# Side-chain changes in a nanobody against a bacterial DUF1844 domain-containing protein

Target, a bacterial DUF1844 domain-containing protein: MAQQQHTDQALFTALLFSLHAAGMQQLGKIMNPLTGEVERDLEQAQATIEMLEMIKRKTAGNLVENENKLLARLLYELQMNYVEEAGKDQKSGTDPTSSGTTTSDTAQDKT

Starting nanobody, numbered sequentially along its chain: QVQLVESGGGLVQAGGSLTLSCVASGRTLRFAVVGWFRQAPGKEREFVAAINGLDGSTNYADSVKGRFTISRDDAKNTVYLQMNSLKPEETAVYYCAAVYAANTPTRAEEYAYWGQGTQVTVSS

In silico complex, binder last:
């Protein structure tokens, strides 16, 4: 029993770090070791985050304290990096009524 | 990117209830902040409610607290606004808006994606 718990803790930790690394690659935060490129894929990053969220739900009540803390921290890091990367793709907020104007471009910042 | 479509507006008597829906396409709202704003004729657009996809936290304008409830259904990529005990002064076009941010903004200029709006009319 104690031997299996130690083995499971090591395997669980390795799984969490593997998924975290995959998510960070997909967010463009580290190089993909297979391609040698830094490539961003937010759909894959979303899927990786959702997989960790599923793991958190299915393991609820069965993790030791250090495992819970690690999972929560790694998941939070991916979520915050996702928000940061998705935020880079979005426009500054605009009211719907600001459209319909032929853009004189810089005038958008004044309104 | 993200396209937002509101539905569920219409005519309702004062004291009545109405549920608005905001359906997104293009990208998940799972990690976004989604807000509802409204604009009455001749008035400025005002904040109504928002929900943060990361932690589920919500923010409500004081004028609607206790009467309105914002919620989400991630499987349908949809955010709802349940409006109870409606008042005639809540007649307005209601807009859904979204942004990817860590906080839960209440100002319209902080939102990046906007729907076209749905009319809500509350008769006395």
């Amino acid at each position: 029993m104690a031997q299996q718990q130690h083995t499971d803790q090591a395997l669980f930790t390795a799984l969490l770090f593997s998924l975290h690394a995959a998510g960070m690659q997909q967010l463009g935060k580290i190089m993909n070791p297979l391609t040698g490129e830094v490539e961003r894929d937010l759909e894959q990053a979303q899927a990786t985050i959702e997989m960790l969220e599923m793991i958190k739900r299915k393991t609820a009540g069965n993790l030791v304290e250090n495992e819970n803390k690690l999972l929560a921290r790694l998941l939070y890091e991916l979520q915050m990096n996702y928000v940061e990367e998705a935020g880079k793709d979005q426009k500054s907020g605009t009211d719907p009524t600001s459209s319909g104007t032929t853009t004189s471009d810089t005038a958008q910042d004044k309104t | 990117q993200v396209q937002l479509v509101e539905s569920g507006g219409g005519l309702v008597q004062a004291g009545g209830s109405l549920t608005l829906s905001c359906v997104a396409s293009g990208r998940t709202l799972r990690f976004a902040v989604v807000g509802w704003f409204r604009q009455a004729p001749g008035k400025e657009r005002e904040f109504v409610a928002a929900i943060n996809g990361l932690d589920g936290s919500t923010n409500y304008a004081d004028s609607v607290k206790g009467r309105f409830t914002i919620s989400r259904d991630d499987a349908k990529n949809t955010v709802y606004l349940q409006m109870n005990s409606l008042k005639p002064e809540e007649t307005a076009v209601y807009y859904c808006a979204a942004v990817y941010a860590a906080n839960t903004p209440t100002r319209a200029e902080e939102y990046a994606y906007w729907g076209q709006g749905t009319q809500v009319t509350v008769s006395s």

Every structure, gain, loss and neutral effect described here was computed rather than measured.

## Trial 1: R30M, A112K and Y113K

Together, R30M, A112K and Y113K gave a large predicted loss against the starting design, which remained the incumbent. In the binder's CDR1, R30 had formed a salt bridge with target E53, while A112 and Y113 in CDR3 had rested against target Q90. The variant could not be placed reliably, so its contacts were unknown.

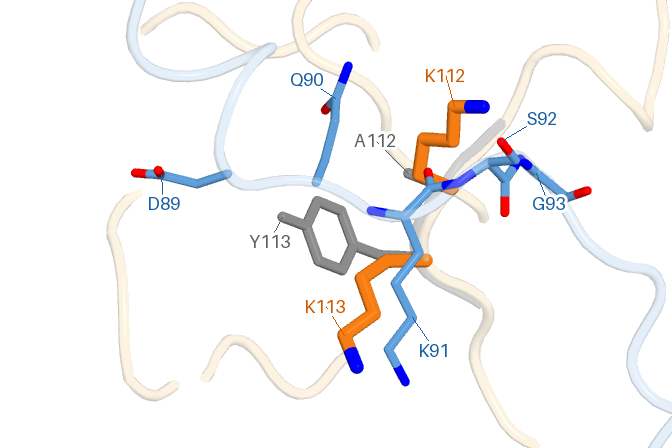
A112K and Y113K overlaid on the earlier pose near target Q90 and K91, with old side chains gray, new ones orange and target residues blue. Dashes in these pictures mark polar contacts in a single prediction; the text counts only contacts that most of the models share.

## Trial 2: F31Y, Y100K and Y111H

Predicted affinity fell sharply with F31Y, Y100K and Y111H. Binder F31 had contacted target Q46, I49 and Y82. In CDR3, Y100 had lain against target Y82 and A86, its backbone hydrogen-bonded to Q90, whereas binder Y111 had no stable partner. No dependable complex emerged, perhaps because lysine could not replace the flat face of tyrosine.

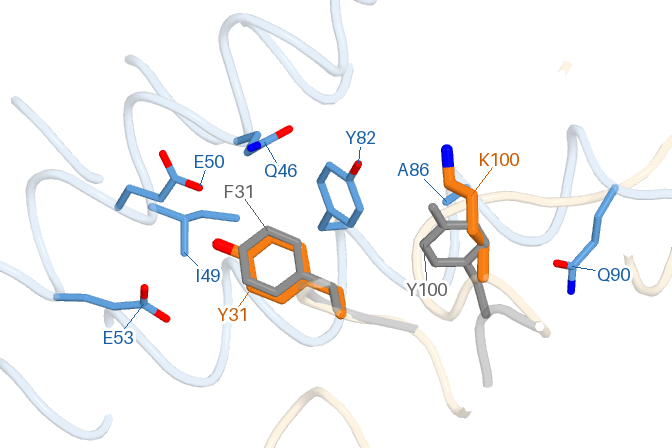
Y100K and F31Y overlaid on the earlier pose near target I49, Y82 and A86.

## Trial 3: T28R, R30F, A102H and A108R

T28R, R30F, A102H and A108R produced a predicted gain, and this variant became the incumbent. In a shifted pose, binder position 28 exchanged contact with target Q46 for a salt bridge to E50. Position 30 gave up its bridge to target E53 and laid its new ring against Q46, I49, E50 and Y82, while binder F31 and Y100 lost contact with that tyrosine.

In CDR3, A102 had only grazed target M80 and V83. The larger histidine packed against both, reached target E84 and hydrogen-bonded to the M80 backbone. Binder R108 made no lasting contact. Fuller coverage of the target's helices plausibly explained the gain, although no change could be credited alone.

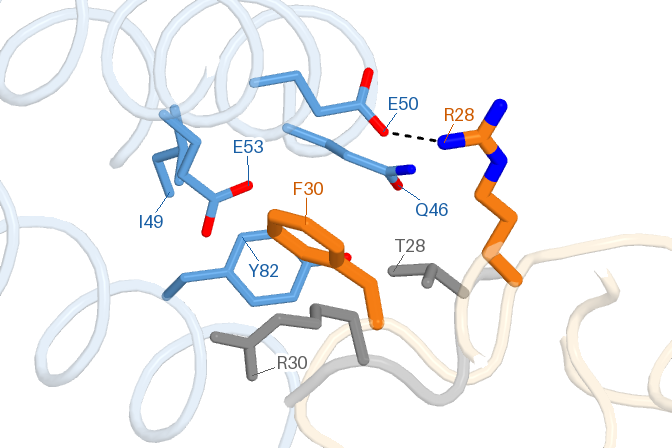
R30F and T28R near target I49, E50 and Y82, with the old binder overlaid on the new pose.

## Trial 4: L54W

The predicted effect of L54W was negative. In CDR2, leucine had touched target Q79 and V83, whereas tryptophan spread over Y76, Q79 and M80 and hydrogen-bonded to Q79. The binder moved, restoring contact between its F31 and target Y82 but breaking the bond from its H102 to target M80. That disruption may have outweighed the new packing.

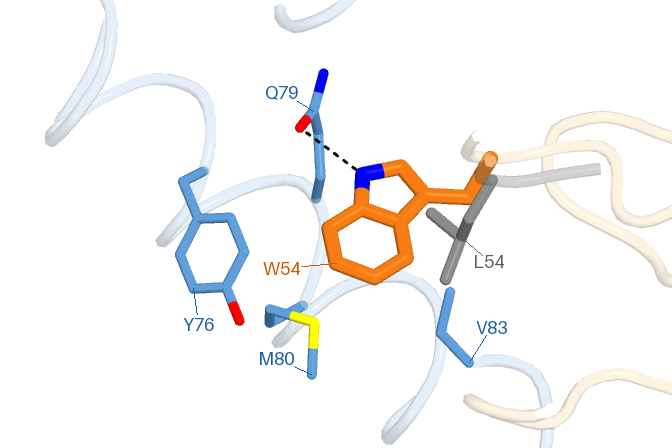
L54W beside target Y76, Q79, M80 and V83.

## Trial 5: R27K, A101N and Y111S

A large predicted loss followed R27K, A101N and Y111S. Binder R27 had hydrogen-bonded to target Y82, binder A101 had skimmed target V83, and binder Y111 had lacked a steady partner. These sparse contacts did not explain why the variant found no convincing pose.

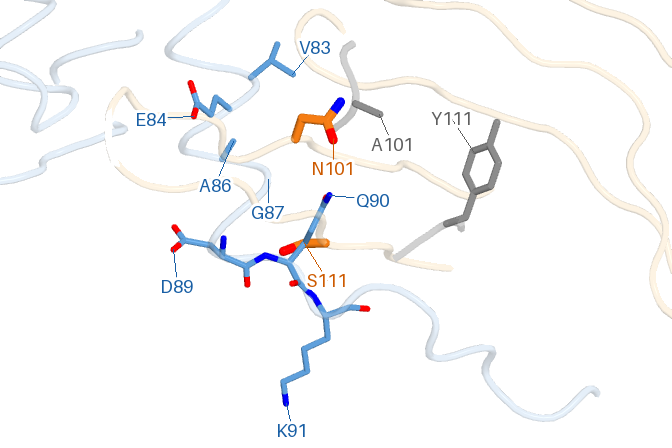
A101N and Y111S overlaid on the earlier pose near target V83, G87 and Q90.

## Trial 6: F30G, L54Y, Y100R and Y111F

With F30G, L54Y, Y100R and Y111F, predicted affinity fell steeply, and no reliable placement was found. Glycine removed the binder ring covering target I49 and Y82, and arginine replaced the one against target A86 and Q90. Lost aromatic packing was a likely cause, though inseparable from the accompanying changes.

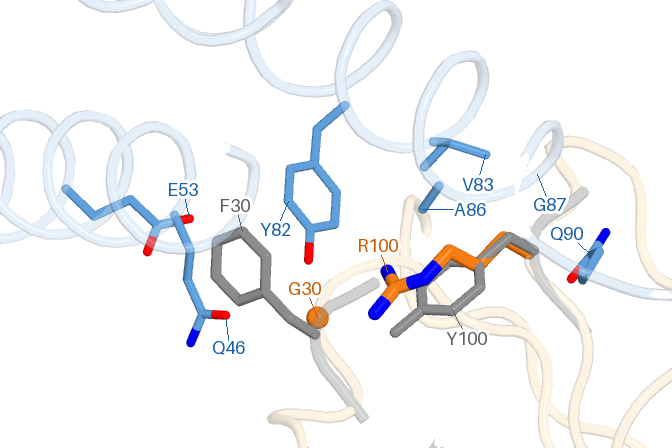
Y100R and F30G overlaid on the earlier pose near target Q46, Y82 and A86.

## Trial 7: R27K, R28H, L54M and V99I

R27K, R28H, L54M and V99I had a strongly negative predicted effect and left the pose uncertain. Histidine, shorter than arginine and mostly neutral, probably could not sustain the salt bridge from binder position 28 to target E50. The other changes, beside target Y82, Q79, V83 and Q90, may also have contributed.

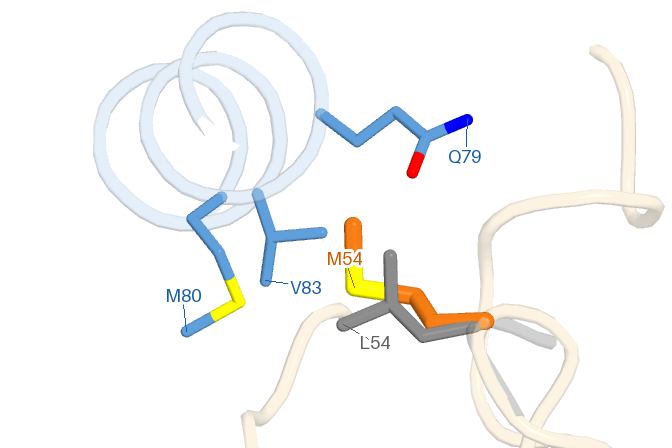
L54M overlaid on the earlier pose near target Q79, M80 and V83.

## Trial 8: F31L

Predicted affinity rose with F31L, which was carried into the incumbent. At this CDR1 position, phenylalanine had touched target I49 and Q79, while leucine settled against Q79, Y82 and V83. The pose adjusted, also bringing binder R27 against target L42. A smaller, branched hydrophobic side chain apparently fitted this helical surface better than another ring next to binder F30.

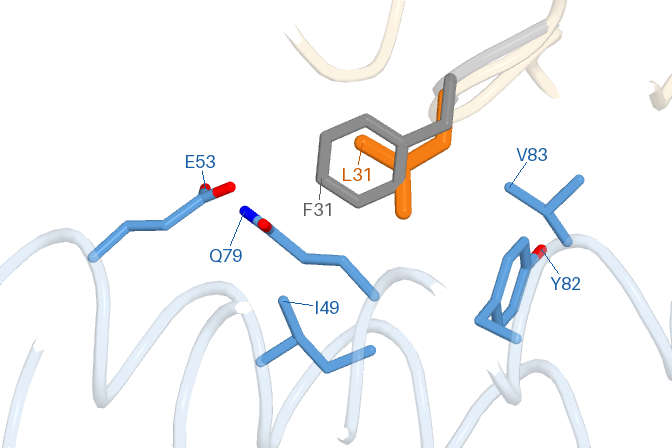
F31L beside target I49, Q79, Y82 and V83.

## Trial 9: R28Y, L31Q and L54I

Combining R28Y, L31Q and L54I caused a large predicted loss, with no trustworthy pose. The binder lost the charge facing target E50, gained a polar amide where leucine had met target Y82 and V83, and changed shape beside target Q79 and M80. Any of these could have been responsible.

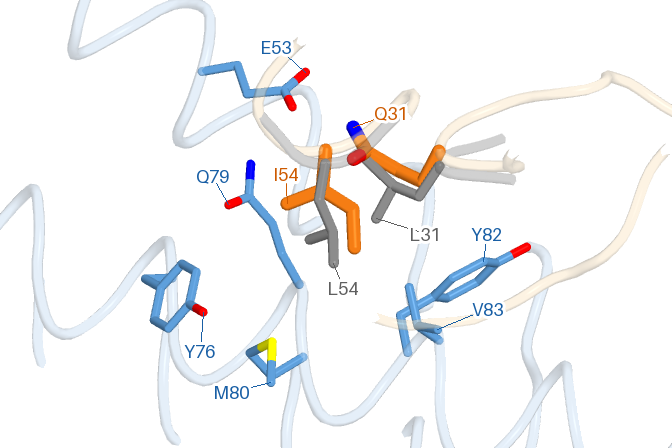
L31Q and L54I overlaid on the earlier pose near target Q79, M80 and Y82.

## Trial 10: A101K

A101K left predicted affinity essentially unchanged and was not retained. Like alanine, lysine at this CDR3 position only brushed target V83. The pose shifted and binder R27 lost its contact with target L42 and its hydrogen bond to Y82, suggesting that neither mattered much.

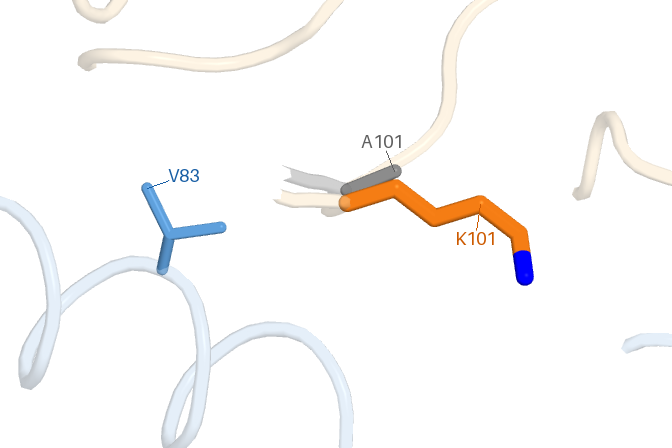
A101K beside target V83.

## Trial 11: R108A

The reversion R108A had a neutral predicted effect, so the incumbent kept arginine. Neither side chain engaged the target steadily from this CDR3 position, implying that A108R had added little in trial 3. Binder R27 again released target L42 and Y82 without evident cost.

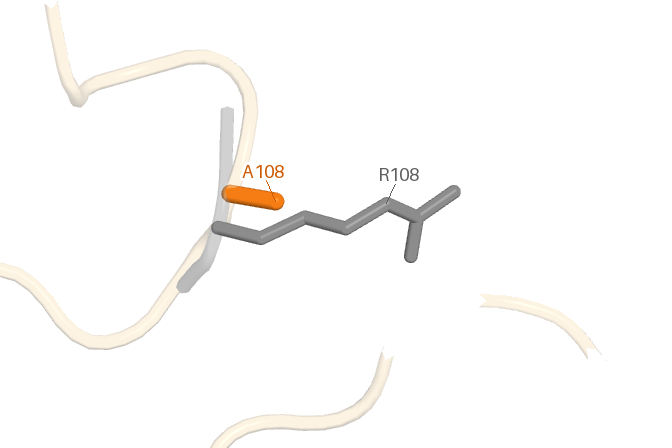
R108A, with no target residue close enough to be drawn.

## Trial 12: Y113V

Y113V alone brought a large predicted loss, and the binder could no longer be positioned with confidence. This CDR3 tyrosine had leaned on target Q90. Valine may have been too short to reach it, or the ring may have supported the loop's shape. The result suggested that Y113K had contributed in trial 1.

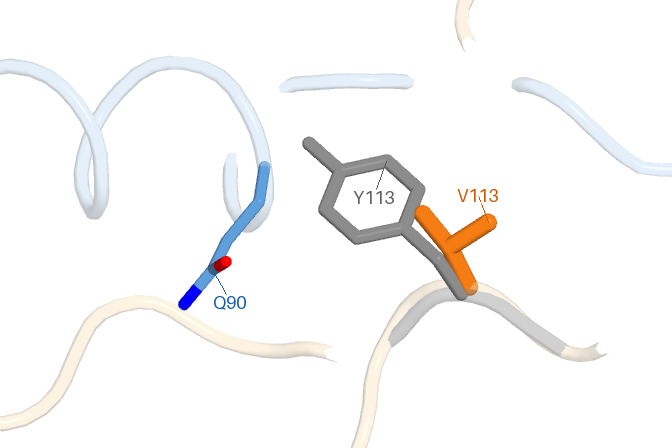
Y113V overlaid on the earlier pose near target Q90.

## Trial 13: R28M, F30Y, L54I and H102V

Predicted affinity fell markedly after R28M, F30Y, L54I and H102V, and no credible complex was obtained. Methionine could not form a salt bridge with target E50, nor could a valine side chain hydrogen-bond to the target M80 backbone. Both losses were plausible causes, but neither was isolated.

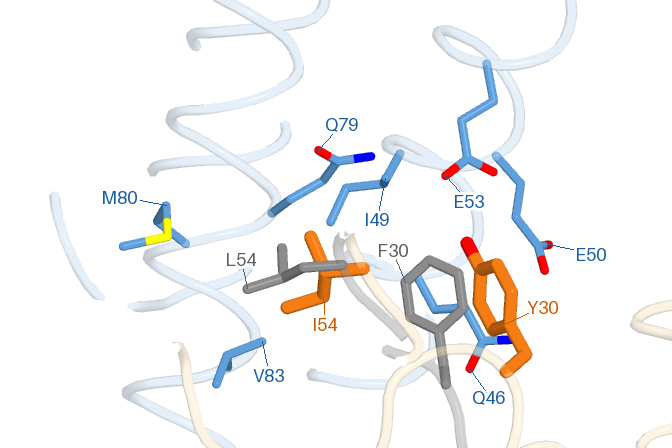
F30Y and L54I overlaid on the earlier pose near target I49, E50, Q79 and M80.

## Trial 14: A32M, L54W and V99T

A32M, L54W and V99T had a positive predicted effect and together entered the incumbent. Binder V99 had scarcely reached target Q90, but threonine, similar in size and bearing a hydroxyl, hydrogen-bonded to it. In CDR1, M32 grazed the same glutamine, where alanine had made no steady contact. Binder position 54 moved from target Q79 and M80 to Y76 and M80. As the pose shifted, binder R27 left target L42 and binder L31 left target V83.

Unlike in trial 4, tryptophan coexisted with the bond from binder H102 to target M80. It may have fitted better in this background, or the other changes may have offset its cost.

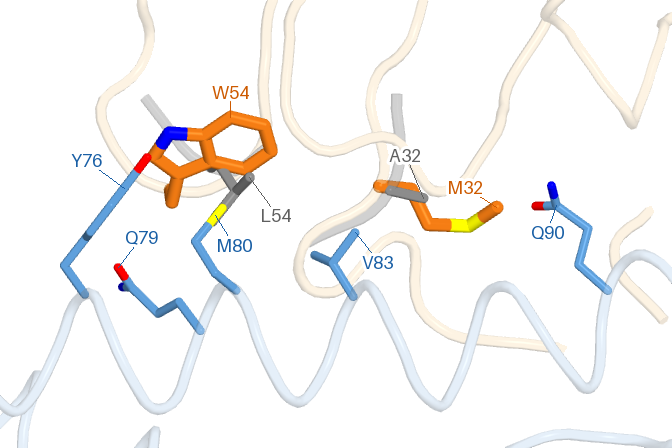
L54W and A32M beside target Y76, M80 and Q90.

## Trial 15: F30P, Y100H, H102F and Y113R

The predicted effect of F30P, Y100H, H102F and Y113R was strongly negative. Binder Y100 had by then stretched across target Y82, V83, A86, G87 and Q90, and the other replaced residues had covered the patches around target I49, M80 and Q90. Disturbing so much at once probably explained the lack of a reliable pose.

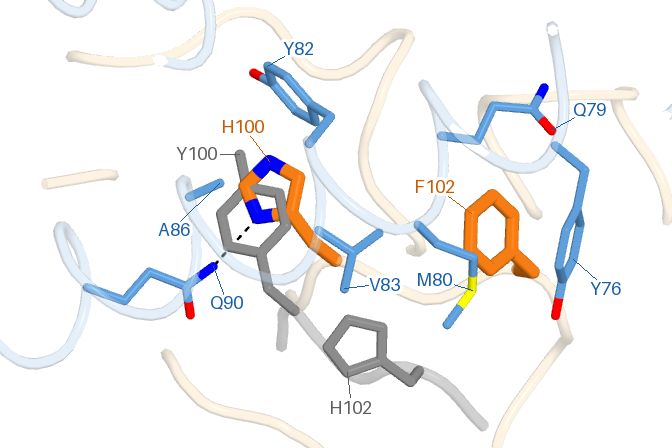
Y100H and H102F beside target M80, Y82, V83 and A86.

## Trial 16: L31P

L31P led to a large predicted loss and an unresolved placement. The binder's leucine had packed against target Q79 and Y82. Proline has less reach, restricts the backbone and lacks an amide hydrogen, so it may have both removed that packing and distorted CDR1.

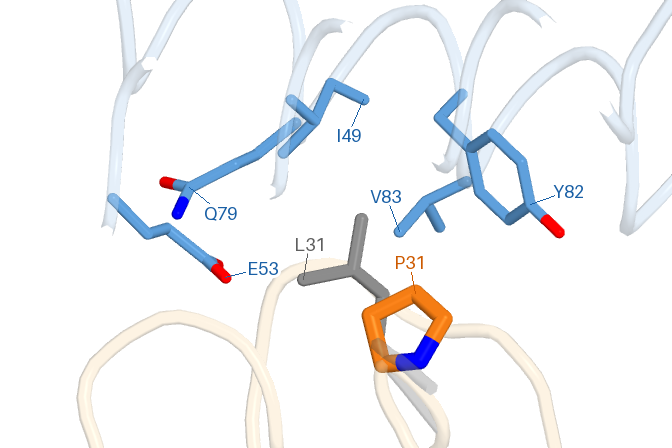
L31P overlaid on the earlier pose near target Q79 and Y82.

## Trial 17: F30Y

Predicted affinity fell with F30Y. The binder's ring still met target Q46, E50 and Y82 but no longer I49, and in the altered pose binder Y100 lost target Y82. The added hydroxyl seemed poorly suited to a site where phenylalanine lay against a nonpolar isoleucine.

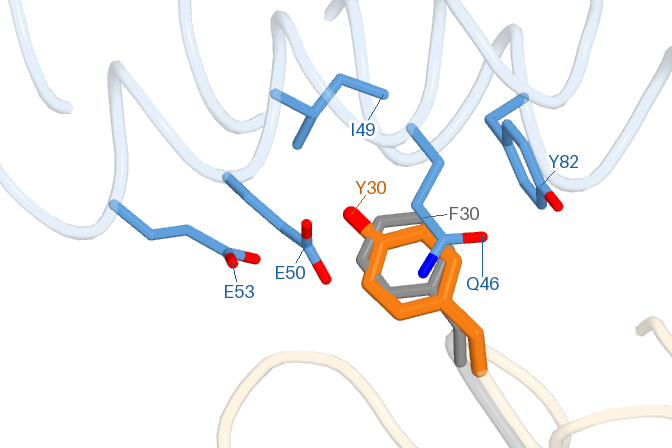
F30Y beside target Q46, I49, E50 and Y82.

## Trial 18: F30Y, L31F and Y113E

For F30Y, L31F and Y113E, the predicted loss was large. In a rearranged interface, binder Y30 hydrogen-bonded to target E53 and Q79, while binder F31 took over the patch at target Q46, I49 and Y82. Binder E113 did not maintain the contact with target Q90, and binder Y100 lost target Y82. The new hydrogen bonds apparently could not compensate for the disturbed packing.

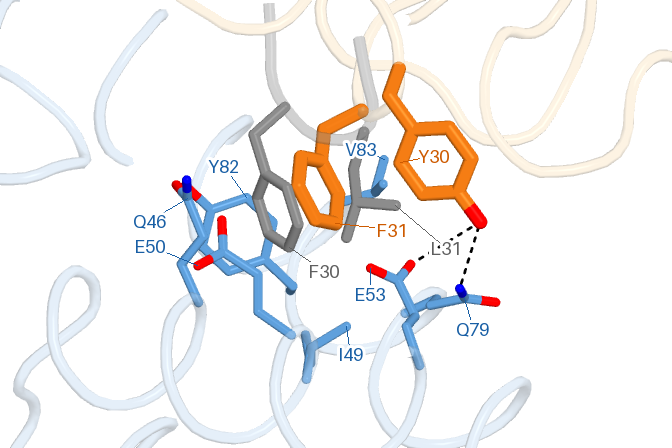
L31F and F30Y beside target I49, E53, Q79 and Y82.

## Trial 19: L31F, T99D, Y100D and A112P

L31F, T99D, Y100D and A112P lowered predicted affinity greatly, leaving no dependable pose. Binder T99, Y100 and A112 had all engaged target Q90. Adjacent aspartates would put negative charge against a largely uncharged stretch of helix, probably at a desolvation cost, though the other changes may have shared responsibility.

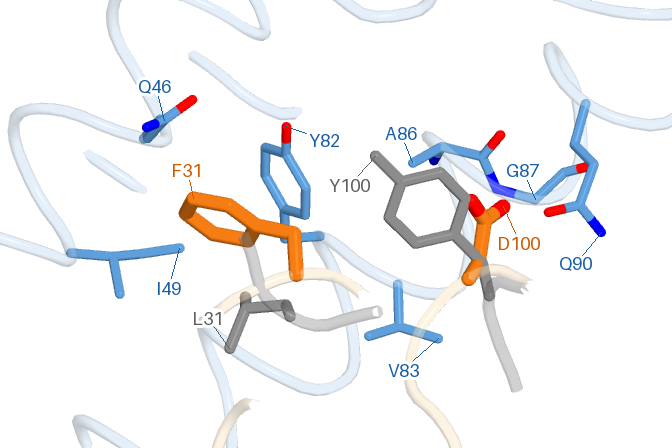
L31F and Y100D overlaid on the earlier pose near target Y82, A86 and Q90.

## The final design and the target's preferences

The incumbent from trial 14 was the best design overall, with a large predicted gain over the start. It carried T28R, R30F, F31L, A32M, L54W, V99T, A102H and A108R, and its interface was modelled with confidence.

Final sequence: QVQLVESGGGLVQAGGSLTLSCVASGRRLFLMVVGWFRQAPGKEREFVAAINGWDGSTNYADSVKGRFTISRDDAKNTVYLQMNSLKPEETAVYYCAATYAHNTPTRREEYAYWGQGTQVTVSS

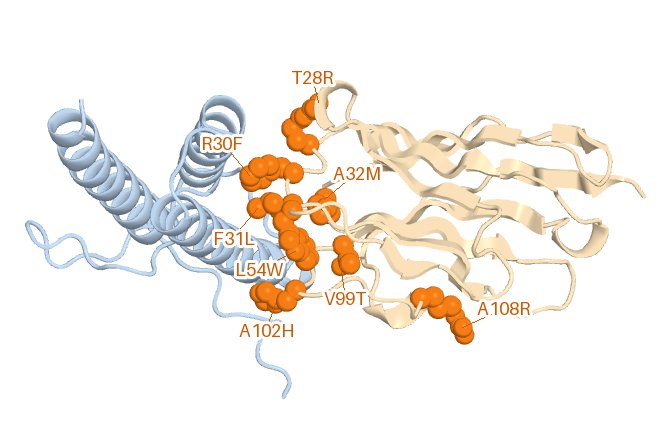
The final complex, with the target pale blue, the binder pale orange and side chains that differ from the start as orange spheres.

The predictions favored hydrophobic packing across the target's helices, supported by hydrogen bonds. In CDR1, this meant phenylalanine at position 30 against target I49 and Y82, and leucine at 31 against target Q79 and Y82. In CDR3, the favored design laid Y100 along the target helix from Y82 to Q90, bonded its H102 to the target M80 backbone, and gathered its T99, A112 and Y113 around target Q90. Binder W54, against target Y76 and M80, was favored only in combination, and binder R28, M32, T99 and H102 were never tested singly.

Single changes argued against tyrosine at binder position 30, proline at 31 and valine in place of the ring at 113. Combined changes also cautioned against charged residues at 100 or 113, while the changes tested alone at 101 and 108 offered no predicted benefit.